Mutating a minibinder against a U2A'/phosphoprotein 32 family protein

The target was the U2A'/phosphoprotein 32 family A C-terminal domain-containing protein from Teleostei.

Target sequence: LPLTDLEKLSTLILDCNNYSAHVKFPYMPSLTTLWINKNKISNLPIIVEEICCKFPNIKILSMMNNEAAPSYFNGGSLTQYMDYRYVISQIPGLEVLDDTEVQENEREVARKTYRMQRIREGSRRRKELHR

Starting binder: MRIESDNAVPLSDDGRFVALPIVDDDGRRRLVIVDLDNPDEVLASFPGGLSASADEDGEKLTLTITLA

All structures and effects on binding described here came from computation rather than measurement.

Trial 1. L67N replaced a binder loop leucine that lay against target Asn17 and Asn18. Once it was made, the predicted interaction was stronger than at the start, and this design became the reference. Asn67 gave up that packing but kept the backbone hydrogen bond to target Asn17, while binder Leu11 gained backbone bonds to target Glu7 and Lys8. An amide probably suited the polar target loop better than leucine did.

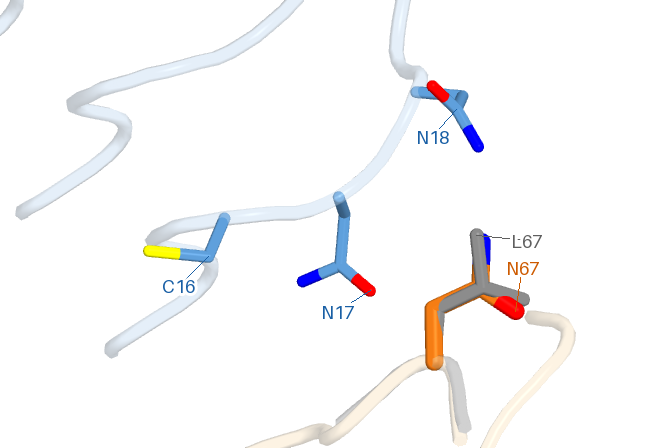
L67N, with the old side chain gray, the new one orange, and target Cys16, Asn17 and Asn18 blue. Here and below, any dashes link polar atoms that lie close in one sampled model; the discussion ignores those that don't recur across predictions.

Trial 2. L11K, R16V and F17Q were combined. Binder Leu11 and Phe17 had both touched target Leu6, whereas Arg16 had no lasting contact. Under these mutations, the modelled interface became much weaker. No reliable bound arrangement emerged, possibly because polar side chains had replaced the hydrophobic cover over target Leu6.

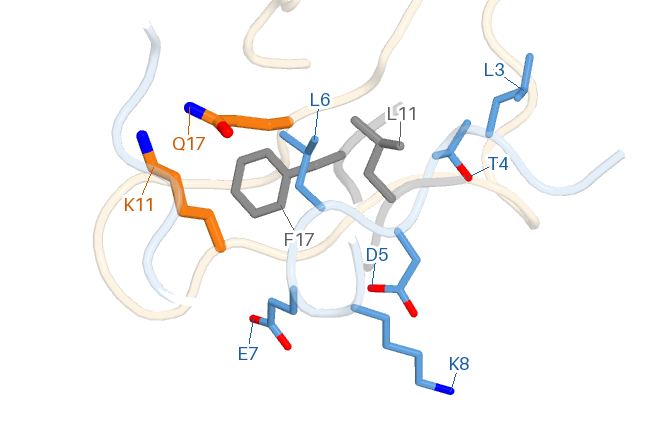
F17Q and L11K with target Leu3 through Lys8.

Trial 3. F17L changed the binder's first strand where it met target Thr4 and Leu6, and L50Q changed a fourth-strand residue outside the interface. The predicted consequence was improved binding, and both entered the reference. The binder shifted: its Leu17 met target Asp5 and Leu6, its Leu11 let go, and its Phe46 settled against target Leu12, Pro26 and Met28. That hydrophobic seating may explain the gain, although neither mutation was tested alone.

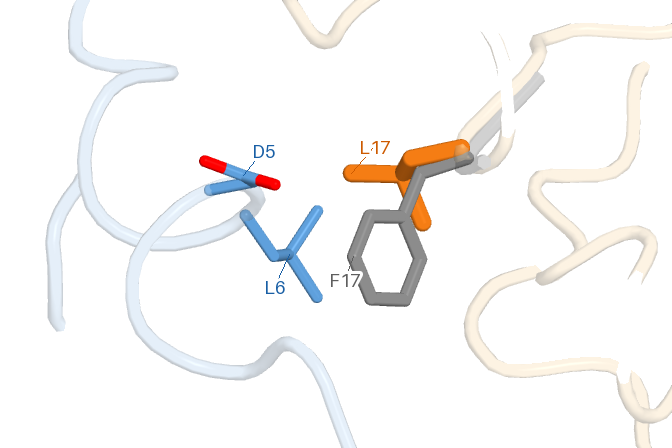
F17L near target Asp5 and Leu6, with the old binder laid onto the new pose.

Trial 4. L63S and N67W came next. Leu63, in the binder's fifth strand, had rested on target Leu9 and Leu12 and paired its backbone with target Thr11 and Ile13; binder Asn67 had bonded to target Asn17. Once both were made, the predicted interaction was severely undermined. The binder could not be placed with confidence. Serine probably removed a hydrophobic anchor, and the bulky tryptophan may have contributed.

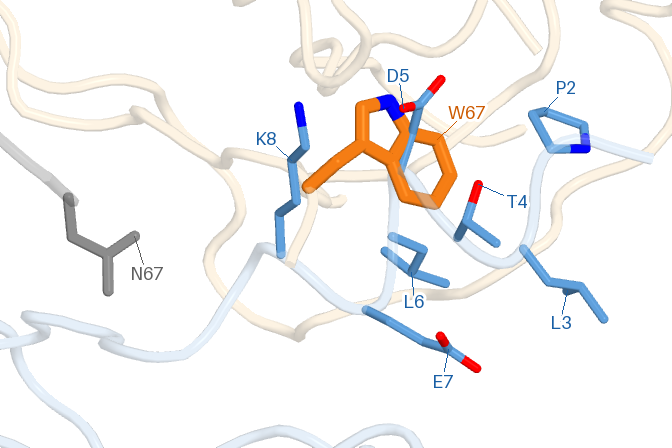
N67W laid onto the earlier pose, with target Pro2 through Lys8 drawn.

Trial 5. L20A, E59D and K60R altered peripheral binder positions: Leu20 had no steady contact, Glu59 grazed target Lys8, and Lys60 grazed target Lys8 and Ser10. Under this set, the computed interface became stronger, and all were carried forward. The new residues stayed equally peripheral. Binder Leu43 gained contact with target Pro2, but other contacts disappeared, leaving no clear explanation.

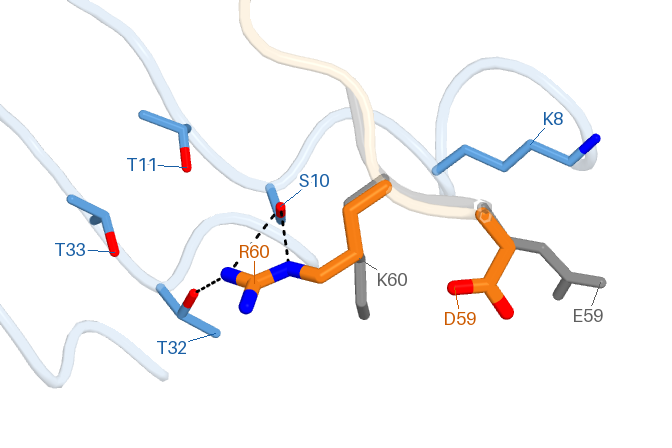
K60R and E59D with target Lys8, Ser10 and Thr11.

Trial 6. Q50L, D59E and N67L restored starting residues. Binder Gln50 had been clear of the target, Asp59 had brushed target Lys8, and Asn67 had leaned on target Asn17. As a consequence of these reversions, predicted binding worsened sharply. Leu67 still touched target Asn17 and bonded to it through the backbone, so the contacts explained little. The result fitted the preference for asparagine in trial 1.

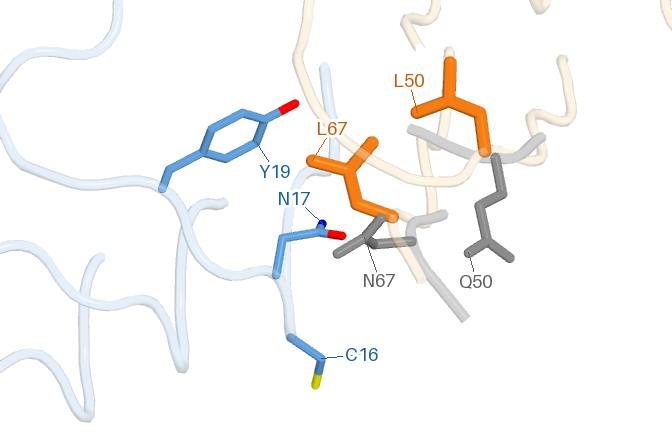
N67L and Q50L with target Cys16, Asn17 and Tyr19.

Trial 7. D13H, S45N and L61Y were made together. Binder Asp13 and Ser45 had only skimmed the target, while fifth-strand Leu61 touched target Leu9 and paired with the backbone of target Lys8, Ser10 and Thr11. Once they were made, the predicted interaction was roughly preserved, and the reference stood. Tyr61 kept the leucine's contacts, suggesting room for an aromatic ring.

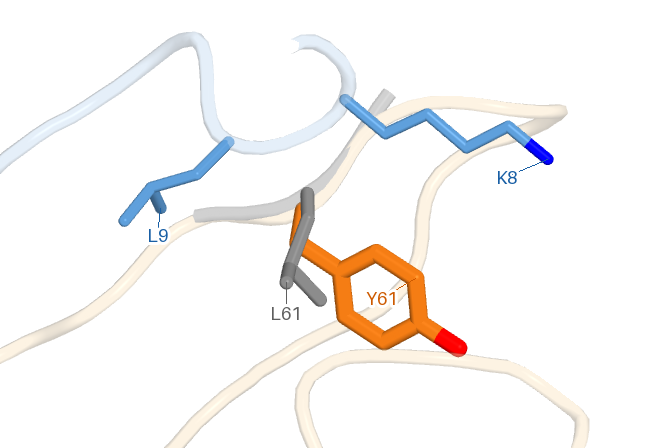
L61Y beside target Lys8 and Leu9.

Trial 8. F46E replaced the ring in the binder's third strand that sat against target Leu12, Pro26 and Met28. Under this single mutation, the modelled interface became far weaker. No dependable complex was obtained. Glutamate presumably lost the ring's packing and brought a charge to a nonpolar patch, where shedding water is costly.

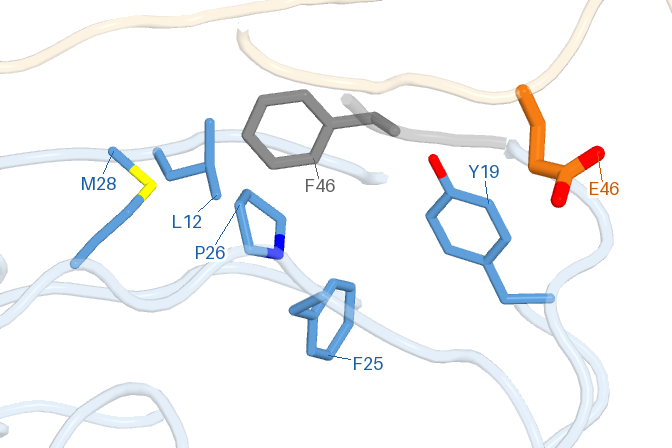
F46E laid onto the earlier pose, with target Leu12, Tyr19, Phe25, Pro26 and Met28.

Trial 9. R16V, L17F and L61S changed binder Arg16, which lacked a target partner, Leu17, which touched target Asp5 and Leu6, and Leu61, which touched target Leu9. Their computed consequence was much worse binding. Binder Phe17 reached only target Asp5, and Ser61 exchanged a backbone bond to target Lys8 for side-chain hydrogen bonds. Poorer hydrophobic cover of target Leu6 and Leu9 was a plausible cause.

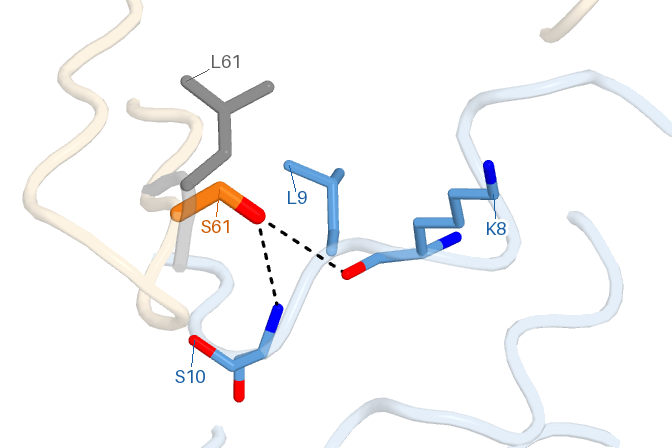
L61S with target Lys8, Leu9 and Ser10.

Trial 10. G49Q added a side chain to a binder loop glycine that just reached target Asn17. Once it was made, the predicted interaction was greatly undermined. Gln49 found no stable partner, binder Phe46 lost target Met28, and binder Leu43 lost target Pro2. The loop may have needed glycine's small size or backbone freedom to seat the preceding strand.

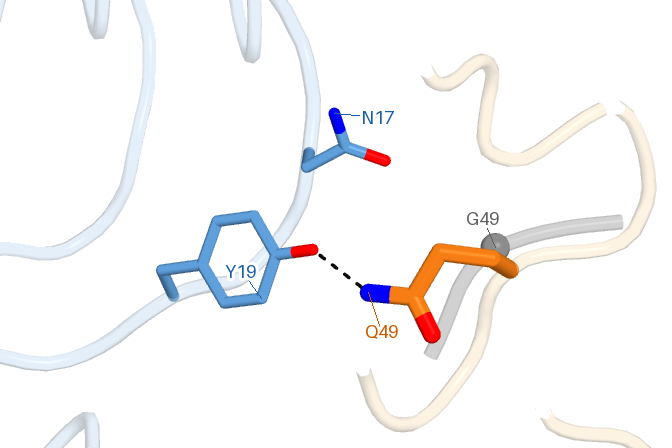
G49Q with target Asn17 and Tyr19.

Trial 11. D35E, L61M and I65V changed binder residues that touched target Pro2, Leu9 and Leu14, respectively. Under these mutations, the predicted interface became weaker. Met61 and Val65 retained their strand pairing and packing partners, but binder Glu35 and Leu43 no longer reached target Pro2. That loss, or valine's smaller surface, could have been responsible.

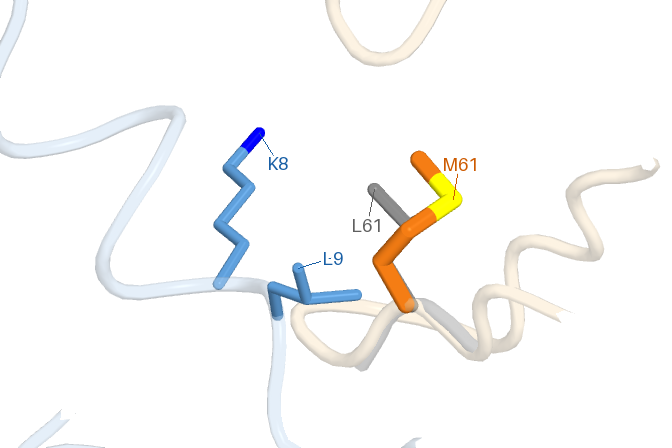
L61M next to target Lys8 and Leu9.

Trial 12. I33W, I65F and N67H placed rings at binder positions that had contacted target Leu6, Leu14 and Asn17, respectively. The consequence for predicted binding was a steep decline. The binder's placement became uncertain. Larger side chains may have crowded sites that accommodated isoleucine, though their effects could not be separated.

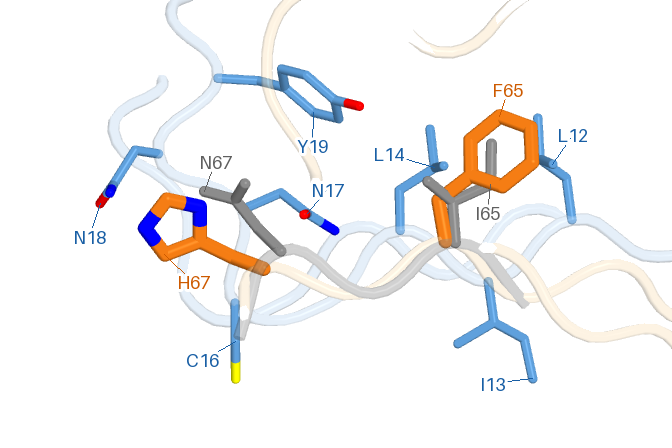
I65F and N67H with target residues including Leu12, Leu14 and Asn17.

Trial 13. L17V, S45Y and D59Q followed. Binder Leu17 had touched target Asp5 and Leu6, while Ser45 and Asp59 made only glancing contacts. Once these were made, the modelled interaction was heavily undermined. Binder Val17 kept only target Leu6, which binder Ile33 lost. New salt bridges from binder Asp13 and Glu56 to target Lys8 apparently could not offset the looser packing.

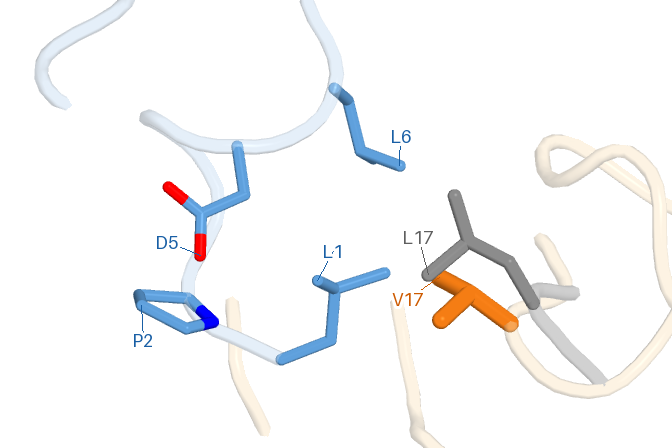
L17V with target Leu1, Pro2, Asp5 and Leu6.

Trial 14. P47S, L61G and L63F altered binder Pro47, which lay on target Tyr19 and Val23, and the fifth-strand leucines covering target Leu9 and Leu12. Under this combination, the computed interface became much weaker. No convincing binding mode remained. Lost packing, a strand loosened by glycine, or crowding by phenylalanine could each have contributed.

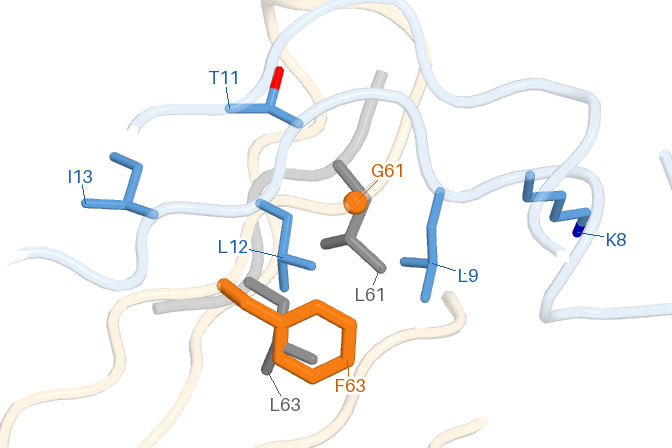
L63F and L61G with target Lys8, Leu9, Thr11, Leu12 and Ile13.

Trial 15. L61W and L63R replaced the same binder leucines over target Leu9 and Leu12. Their predicted consequence was far poorer binding. Again the complex could not be modelled reliably. Arginine probably put a charge into a hydrophobic site, and tryptophan may have exceeded the space that had admitted tyrosine.

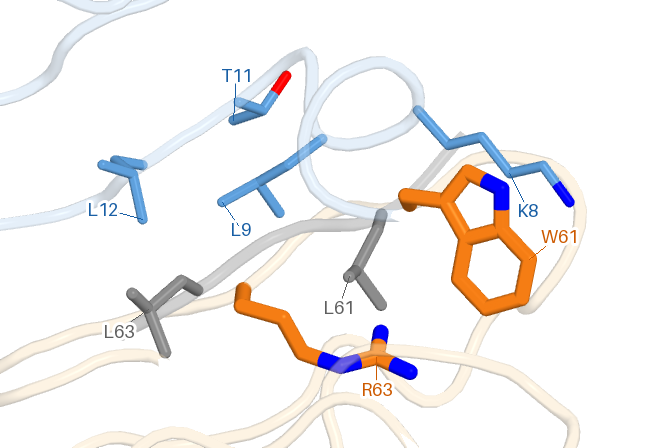
L61W and L63R with target Lys8, Leu9, Thr11 and Leu12.

Trial 16. E4D, L31F and E56I changed a binder loop and the second and fourth strands, at positions without persistent target contact. Once they were made, the predicted interaction was strengthened, and they joined the reference. The new residues also stayed off the target, but binder Leu61 gained contact with target Lys8, and binder Thr66 and Asn67 bonded to the backbone of target Asp15 and Cys16, respectively. The effect was probably indirect, perhaps through a better-ordered binder sheet.

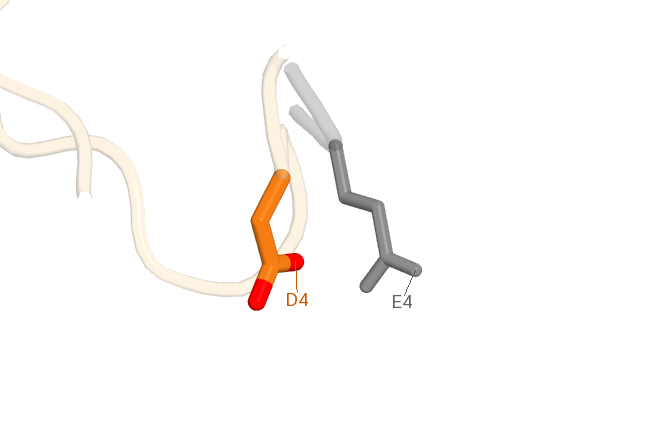
E4D, with no target residue close enough to be drawn.

The best design came from trial 16 and was predicted to bind far better than the start. It carried E4D, F17L, L20A, L31F, L50Q, E56I, E59D, K60R and L67N.

Final binder: MRIDSDNAVPLSDDGRLVAAPIVDDDGRRRFVIVDLDNPDEVLASFPGGQSASADIDGDRLTLTITNA

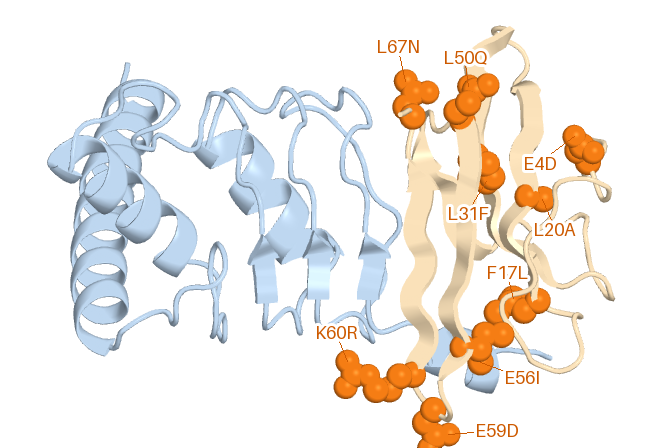
The final complex, with the target pale blue, the binder pale orange, and side chains that differ from the start as orange spheres.

The predictions favored a binder strand, positions 61 to 65, paired with the target backbone from Lys8 to Ile13, with binder Leu61, Leu63 and Ile65 covering target Leu9, Leu12 and Leu14. Tyrosine also appeared acceptable at 61. Beside this strand, they favored binder Phe46 on the hydrophobic patch around target Leu12, Pro26 and Met28, binder Pro47 on target Tyr19, and binder Leu17 and Ile33 over target Leu6. Single mutations gave the clearest support to phenylalanine at binder position 46, glycine at 49 and asparagine over leucine at 67.

The predictions disfavored glutamate at binder position 46 and glutamine at 49. Less certainly, since these mutations came in groups, they argued against polar or bulkier residues at 63, very small ones at 61, rings at 33 and 65, and departures from leucine at 17. Positions outside the interface also mattered, and close hydrophobic packing with intact strand pairing appeared more valuable than salt bridges to target Lys8.